User: The target is acyl carrier protein from a Planctomycetota bacterium.

Target sequence: MGIPTINQRVTAAIAEEFELDSAQITPDARLIEDLGLDSLDSVDLIAALEREFKVKCPEAEARNLRTVGEIFEFVAQLQPA

Starting nanobody, numbered sequentially rather than by an antibody scheme: QVQLVESGGGLVQAGGSLRLSCAASGNISYVRNMGWYRQTPGSQRELVATIRVLLGRFAGNTNYVDSVKGRFTISGDNAKNTVYLQMSSLKPEDTAVYYCNLGRIDPDTDEYYNYWGQGTQVTVSS

Predicted complex (target, then binder):
Amino acid sequence: MGIPTINQRVTAAIAEEFELDSAQITPDARLIEDLGLDSLDSVDLIAALEREFKVKCPEAEARNLRTVGEIFEFVAQLQPA
Amino acid sequence: QVQLVESGGGLVQAGGSLRLSCAASGNISYVRNMGWYRQTPGSQRELVATIRVLLGRFAGNTNYVDSVKGRFTISGDNAKNTVYLQMSSLKPEDTAVYYCNLGRIDPDTDEYYNYWGQGTQVTVSS
């Protein structure tokens, strides 16, 4: 059993926070249209990611995230080198 | 898989200016940084300047080695996926091979990989 990837951890965090089936959380899934999350849910999403990864998310960039794939790339770019 | 194409090096007199360019192509998702390093024979490759990339755009967070602050400026053109190093007030000690660098996260392994250009010679005569 290996260490989960960043993308696996993001998927688990989203599934847990919003009580979604992990199978719904695919890179092309749109946060609003496919997962049913609204703008108020964006606050909870940012908080869940900050908690899971122990990072501070730049809010202006986080607001523009539209798909799970964009979240994956966003979180990966915030990790320490 | 990632290709970096550099241009702009050459011979210049002390006090002069050059602009280096580096265009990135290929698999450029998950790019975290781009920048410039330089190397003289017998020495390790030295960081010159970096610029942060976020979601495929140059984010404006820049870092410079102290010896070039105020003289060199790194910038980017999002439309061309191209980073520039504007070098001004050049000194003979700036003579080196300059390498474009791109740092990328592999999403399947979470490993950080550095990609390098071929290098372009900058020679500053006194």
């Amino acid at each position: 059993m290996g260490i989960p990837t960043i993308n696996q951890r993001v998927t688990a965090a989203i599934a847990e926070e919003f009580e979604l089936d992990s199978a719904q959380i695919t890179p092309d899934a749109r946060l609003i249209e496919d997962l049913g999350l609204d703008s108020l849910d964006s606050v909870d999403l940012i908080a869940a990611l900050e908690r899971e990864f122990k990072v501070k998310c730049p809010e202006a960039e986080a607001r523009n995230l539209r798909t799970v794939g964009e979240i994956f790339e966003f979180v990966a770019q915030l990790q320490p080198a | 898989q990632v290709q970096l194409v550099e241009s702009g090096g050459g011979l210049v007199q002390a006090g002069g200016s050059l602009r280096l360019s580096c265009a990135a192509s290929g698999n450029i998702s998950y790019v975290r940084n781009m920048g410039w390093y330089r190397q003289t024979p017998g020495s390790q490759r030295e960081l010159v300047a970096t610029i942060r990339v976020l979601l495929g755009r140059f984010a404006g967070n820049t870092n410079y080695v102290d010896s070039v602050k105020g003289r060199f400026t790194i910038s980017g053109d999002n439309a061309k996926n191209t980073v520039y190093l504007q070098m001004s007030s050049l000194k003979p000690e700036d003579t080196a091979v300059y390498y474009c660098n791109l740092g990328r996260i592999d999403p399947d392994t979470d490993e950080y990989y550095n990609y390098w250009g071929q290098g372009t010679q900058v020679t500053v005569s006194s």

Advisor: Every structure and binding outcome here is computed, not measured.

User: Categorise the nanobody mutation S29D, in CDR1. The starting design has no reliable pose, so S29 has no assignable contacts.

Advisor: Predicted to be affinity-reducing. The placement stays uncertain, so no contact explains the loss from adding this carboxylate.

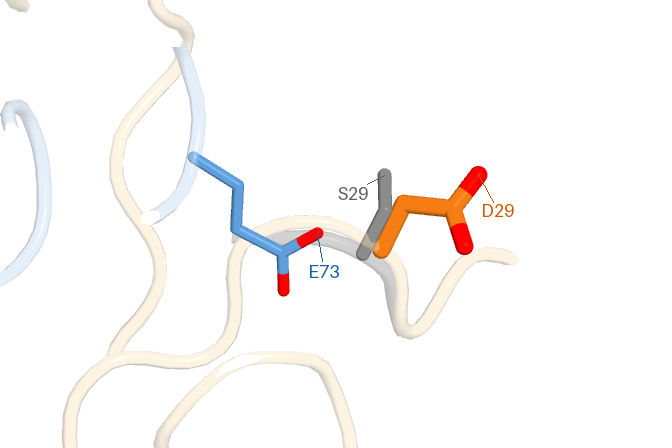
S29D near target E73, with the old side chain gray, the new one orange and target residues blue. These views use one predicted model apiece and draw its polar contacts as dashes; the discussion ignores those that don't recur across predictions.

User: Is D108N bad news for binding? D108, in CDR3, has no established partner either.

Advisor: Neither good nor bad, as predicted. The neutral amide grazes target T5, but removing the charge makes little difference. The starting sequence remains the working design.

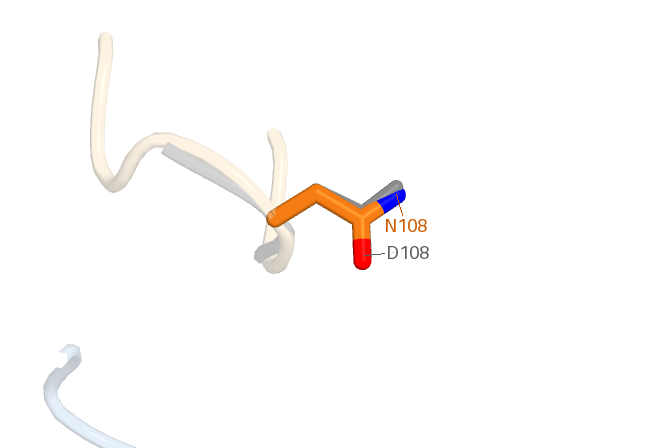
D108N, with no target residue close enough to draw.

User: Say what R32Y+L54R+R104K does to the interaction. That is one mutation per CDR, at positions without known contacts.

Advisor: It is predicted to loosen it. No dependable pose emerges, and the three effects cannot be separated.

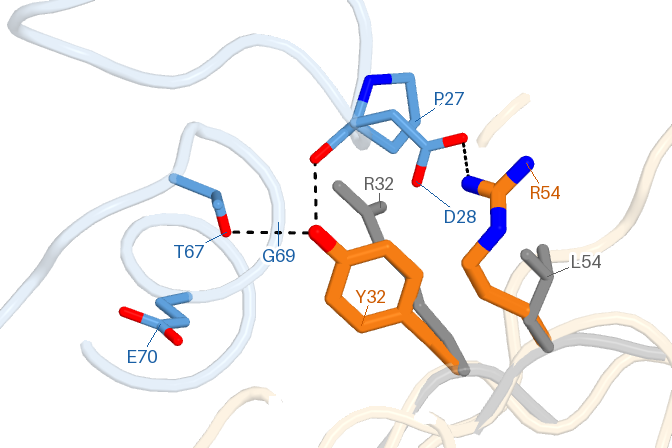
R32Y and L54R near target P27, D28, T67, G69 and E70, with the old binder laid onto the new pose.

User: How would you classify Y30A? This CDR1 tyrosine has no defined contacts so far.

Advisor: Affinity-reducing in the prediction. Alanine removes a broad aromatic surface that may be useful for packing, though without a trustworthy pose that is a guess.

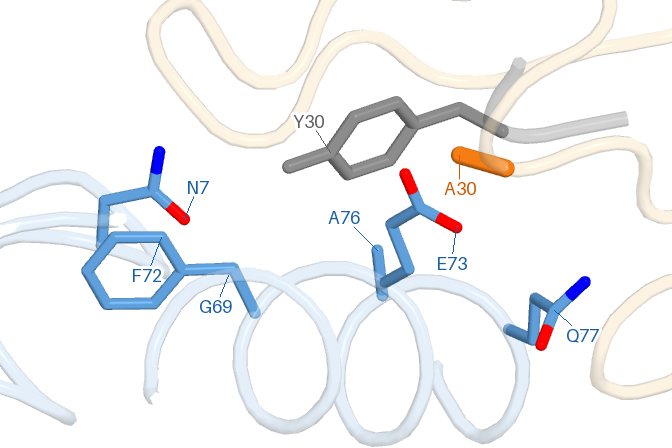
Y30A near target N7, G69, F72, E73, A76 and Q77.

User: Is L54R alone bad news? L54, in CDR2, also lacks an assigned partner.

Advisor: Yes, predicted binding weakens and the pose remains unresolved. The target is acidic overall, but positive charge here does not appear to help.

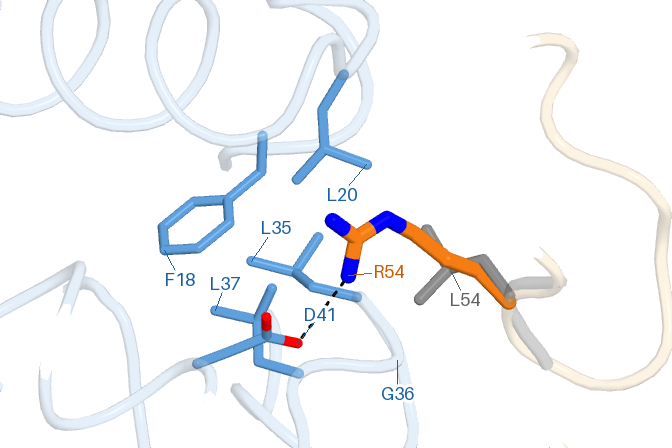
L54R near target F18, L20, L35, G36, L37 and D41, with the old binder laid onto the new pose.

User: What does R32Q do to the interaction? R32, in CDR1, has no settled contacts.

Advisor: It tightens it greatly in the prediction, and this becomes the working design. A defined pose appears at the target's C-terminal helix and tail, where Q32 rests against Q77 and hydrogen-bonds to the Q79 backbone. A shorter, neutral amide probably fits this helix end better than arginine.

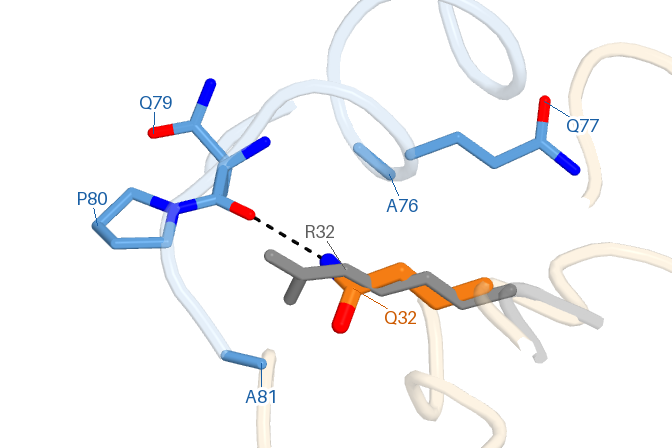
R32Q near target A76, Q77, Q79, P80 and A81.

User: Categorise Q32H+L54R+R104K. Q32 holds target Q77 and Q79, L54 packs against E61, Q77 and L78, and R104 has no lasting contact.

Advisor: Strongly affinity-reducing, by prediction. The nanobody docks differently. H32 meets target D38 and L40, while R54 lies against F18, hydrogen-bonds to the G36 backbone and forms a salt bridge with D41. K104 remains unengaged. These contacts apparently cannot replace the original site.

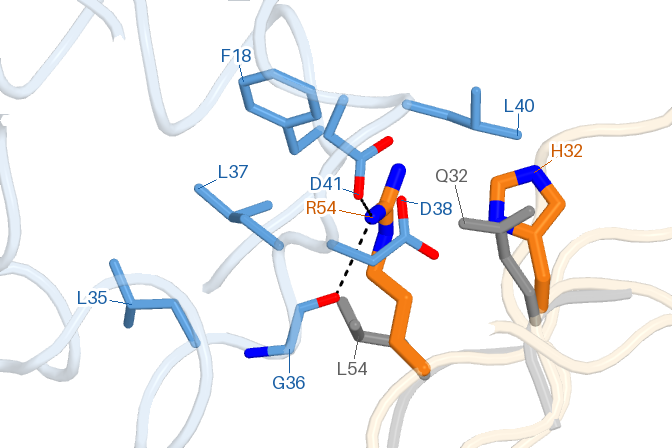
L54R and Q32H near target F18, G36, D38, L40 and D41, with the old binder laid onto the new pose.

User: Is S29R+L54Y+L55W bad news? S29 brushes target E73, and L54 sits on E61, Q77 and L78. L55 packs against E70, E73 and F74, and its backbone hydrogen-bonds to Q77.

Advisor: Yes, modelled binding is weaker and the pose shifts. Y54 only skims target P58, Q77 and L78, and W55 lies on E61 and F74. There are gains: R29's backbone bonds to Q77, Q32 bonds to the A76 backbone, R104 pairs with E73, and P107 meets I6. However, nanobody Y30 loses its hold on F72, E73 and A76. The bulkier CDR2 may push it out of place.

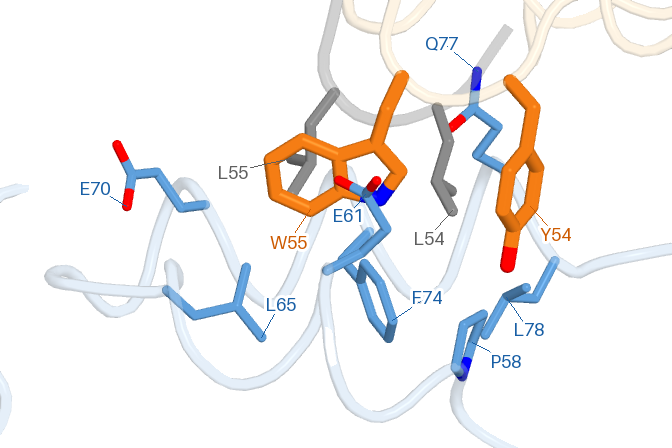
L55W and L54Y near target P58, E61, L65, E70, F74, Q77 and L78.

User: Say what I105Y does. I105, in CDR3, rests on target A76.

Advisor: It sharply loosens the predicted interaction, and the pose becomes unreliable. The larger ring may be hard to accommodate with the surrounding residues as they stand, but no contacts confirm that.

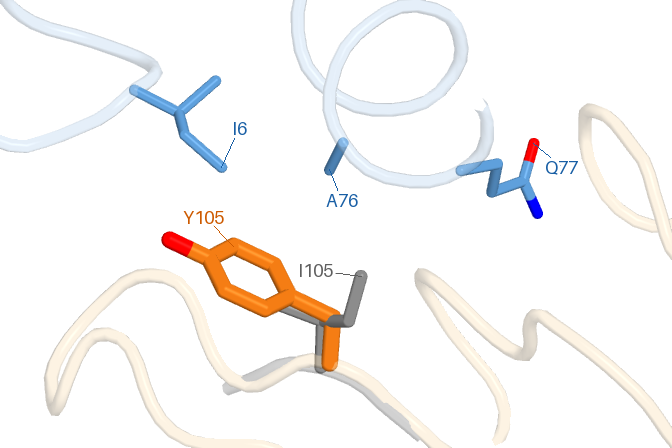
I105Y near target I6, A76 and Q77, with the variant laid onto the earlier pose.

User: Classify Y30F+L54N+Y112F. Y30 covers target F72, E73 and A76, with a backbone hydrogen bond to E73. L54 contacts E61, Q77 and L78, and Y112 in CDR3 grazes A81.

Advisor: Predicted to be strongly affinity-reducing, leaving no credible pose. Two hydroxyls disappear and a hydrophobic packing residue turns polar. Any of these could contribute.

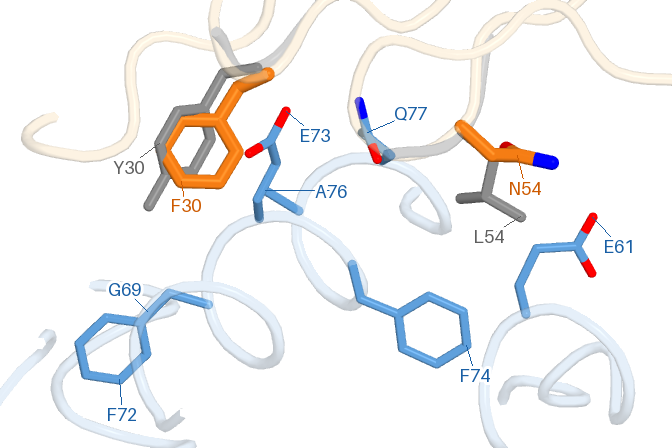
Y30F and L54N near target E61, F72, E73, F74, A76 and Q77, with the variant laid onto the earlier pose.

User: Is L55I bad news? L55 lies against target E70, E73 and F74 and bonds to Q77.

Advisor: Neither good nor bad for predicted binding, so the working design keeps leucine. I55 trades E70 for L65 while retaining E73, F74 and the hydrogen bond. A similarly sized aliphatic side chain seems to do the same job.

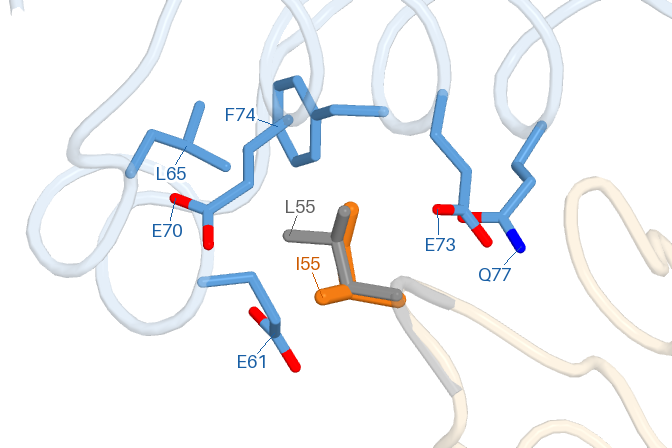
L55I near target E61, L65, E70, E73, F74 and Q77.

User: What does Q32V+L54N+P107L do? Q32 engages target Q77 and Q79, L54 meets E61, Q77 and L78, and P107 in CDR3 just reaches N7.

Advisor: The computed interaction loosens greatly and the pose is lost. Valine cannot make glutamine's side-chain hydrogen bond, and asparagine offers less nonpolar surface than leucine. Both are plausible causes, but neither is isolated.

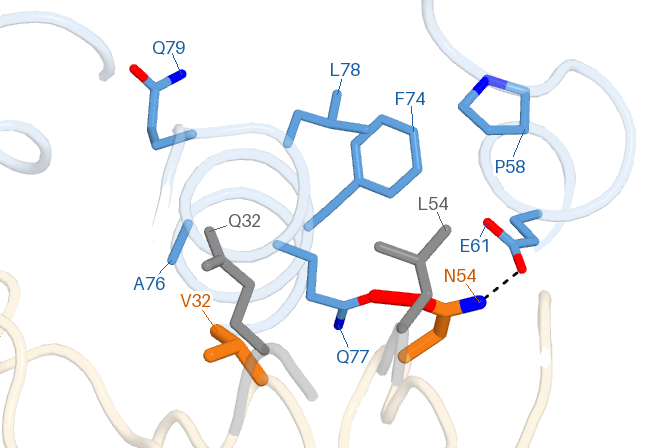
L54N and Q32V near target P58, E61, F74, Q77, L78 and Q79.

User: Categorise Q32R+L54F+P107A, which replaces the same three residues with the same contacts.

Advisor: Strongly affinity-reducing in the model, with no secure placement. Restoring R32 is the likeliest cause, since replacing it first produced a defined pose. This says little about F54 or A107 individually.

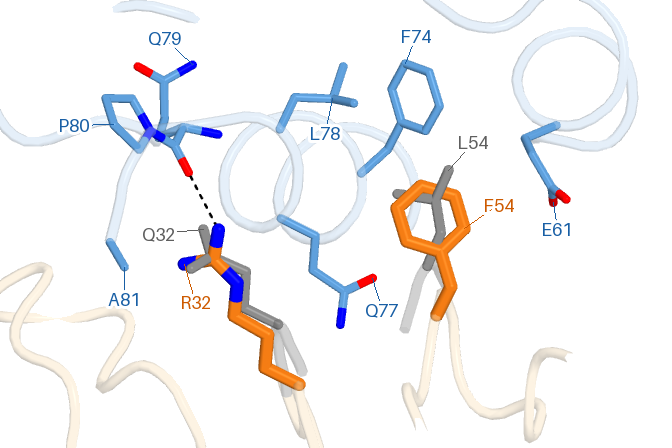
L54F and Q32R near target E61, F74, Q77, L78, Q79, P80 and A81.

User: Is Y30D+I105V+D110F bad news? Y30 covers target F72, E73 and A76, and I105 touches A76. D110, in CDR3, lies against T5 and I6 and hydrogen-bonds to the I6 backbone.

Advisor: Yes, very bad news for predicted binding, and no convincing pose survives. D30 would put negative charge near target E73, V105 offers less packing surface, and F110 lacks a hydrogen-bonding side chain. The blame could be shared.

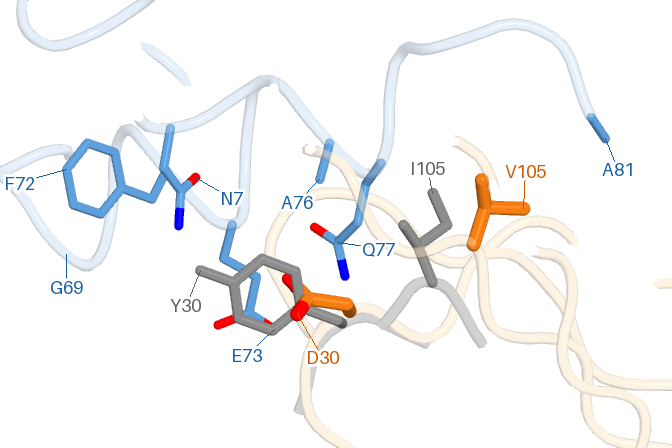
Y30D and I105V near target N7, F72, E73, A76, Q77 and A81, with the variant laid onto the earlier pose.

User: Say what L54F+G103R+I105Y does. L54 contacts target E61, Q77 and L78, G103 in CDR3 has no stable partner, and I105 touches A76.

Advisor: It tightens the predicted interaction and becomes the working design. F54 packs against target E61 and F74, R103 brushes A81, and Y105 spans I6 and A76. Nanobody Y112 now packs against I6 and Q79 and hydrogen-bonds to the A76 backbone, while D110 gives up its packing on I6. Broader aromatic coverage may explain the gain. Since I105Y alone does much worse, it seems to depend on one or both companions.

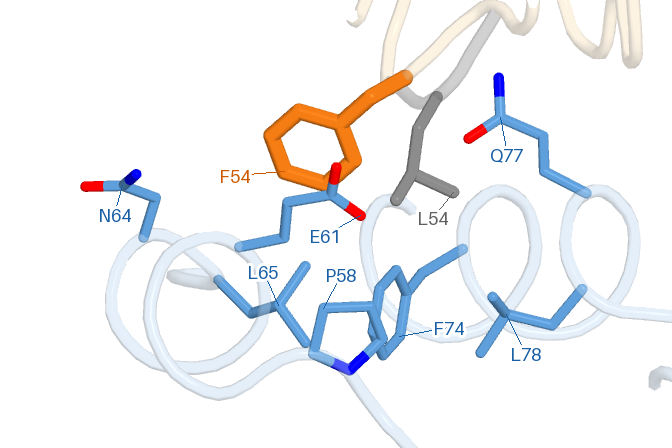
L54F near target P58, E61, N64, L65, F74, Q77 and L78.

User: How do you classify I28L? I28, in CDR1, makes no persistent target contact.

Advisor: Affinity-neutral, as computed. L28 also stays off the target, which probably explains the tolerance. The working design keeps isoleucine.

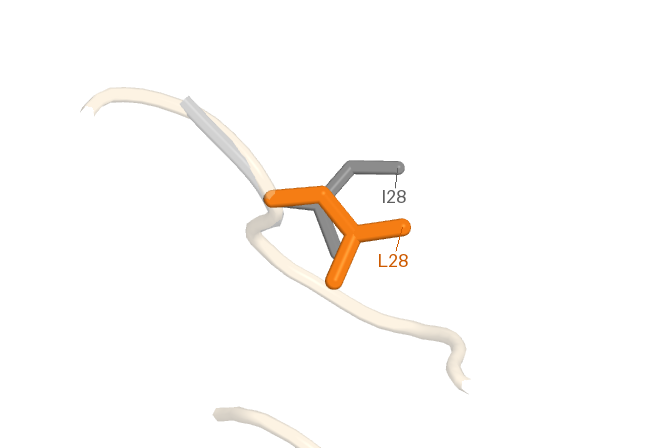
I28L, with no target residue close enough to draw.

User: Is N33A bad news? N33, in CDR1, has no regular contact with the target.

Advisor: No, it is good news: predicted binding improves, and the mutation joins the working design. A33 makes no steady contact either, so contacts do not explain the gain. It might influence how the loop presents neighbouring Q32.

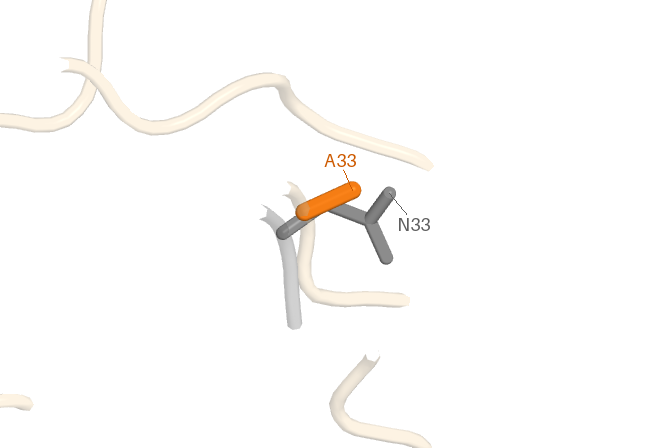
N33A, with no target residue close enough to draw.

User: Which design is best overall, and what does this target want?

Advisor: The best carries R32Q+N33A+L54F+G103R+I105Y. It has a confidently modelled interface and far better predicted binding than the start.

Its sequence: QVQLVESGGGLVQAGGSLRLSCAASGNISYVQAMGWYRQTPGSQRELVATIRVFLGRFAGNTNYVDSVKGRFTISGDNAKNTVYLQMSSLKPEDTAVYYCNLRRYDPDTDEYYNYWGQGTQVTVSS

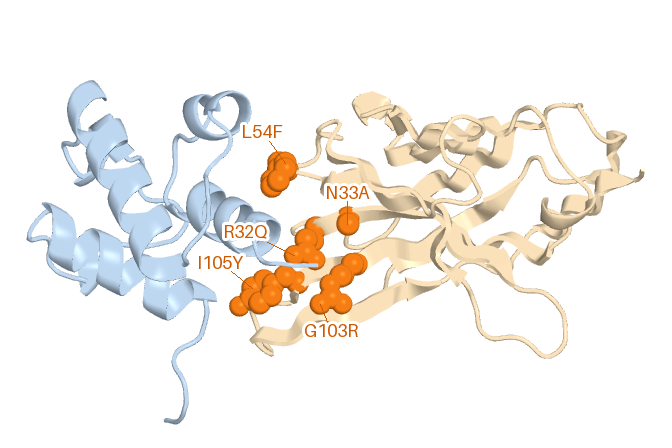
The final complex, with the target pale blue, the binder pale orange and side chains differing from the start as orange spheres.

The predictions favor covering the target's C-terminal helix and tail, together with nearby I6. Nanobody position 32 suits a neutral amide that reaches the Q79 backbone, the clearest single gain. Hydrogen bonds also run from the V31 and L55 backbones to target Q77, and from R52 to the Q77 and Q79 backbones.

Hydrophobic packing surrounds these bonds. Nanobody Y30 lays its ring over target F72, E73 and A76, and F54 covers P58, E61, F74, Q77 and L78. Position 55 accepts leucine or isoleucine against F74. In CDR3, Y105 and Y112 cover target I6, while D110 bonds to its backbone. Y105 is favored only in the company of F54 and R103, and alanine is preferred to asparagine at 33.

The predictions argue against arginine at 32 or 54, aspartate at 29 and alanine at 30. Asparagine at 54 and tryptophan at 55 look unpromising too, though only within combinations. Despite the target's acidity, the models favor fitted nonpolar surfaces and backbone hydrogen bonds over simply adding salt bridges.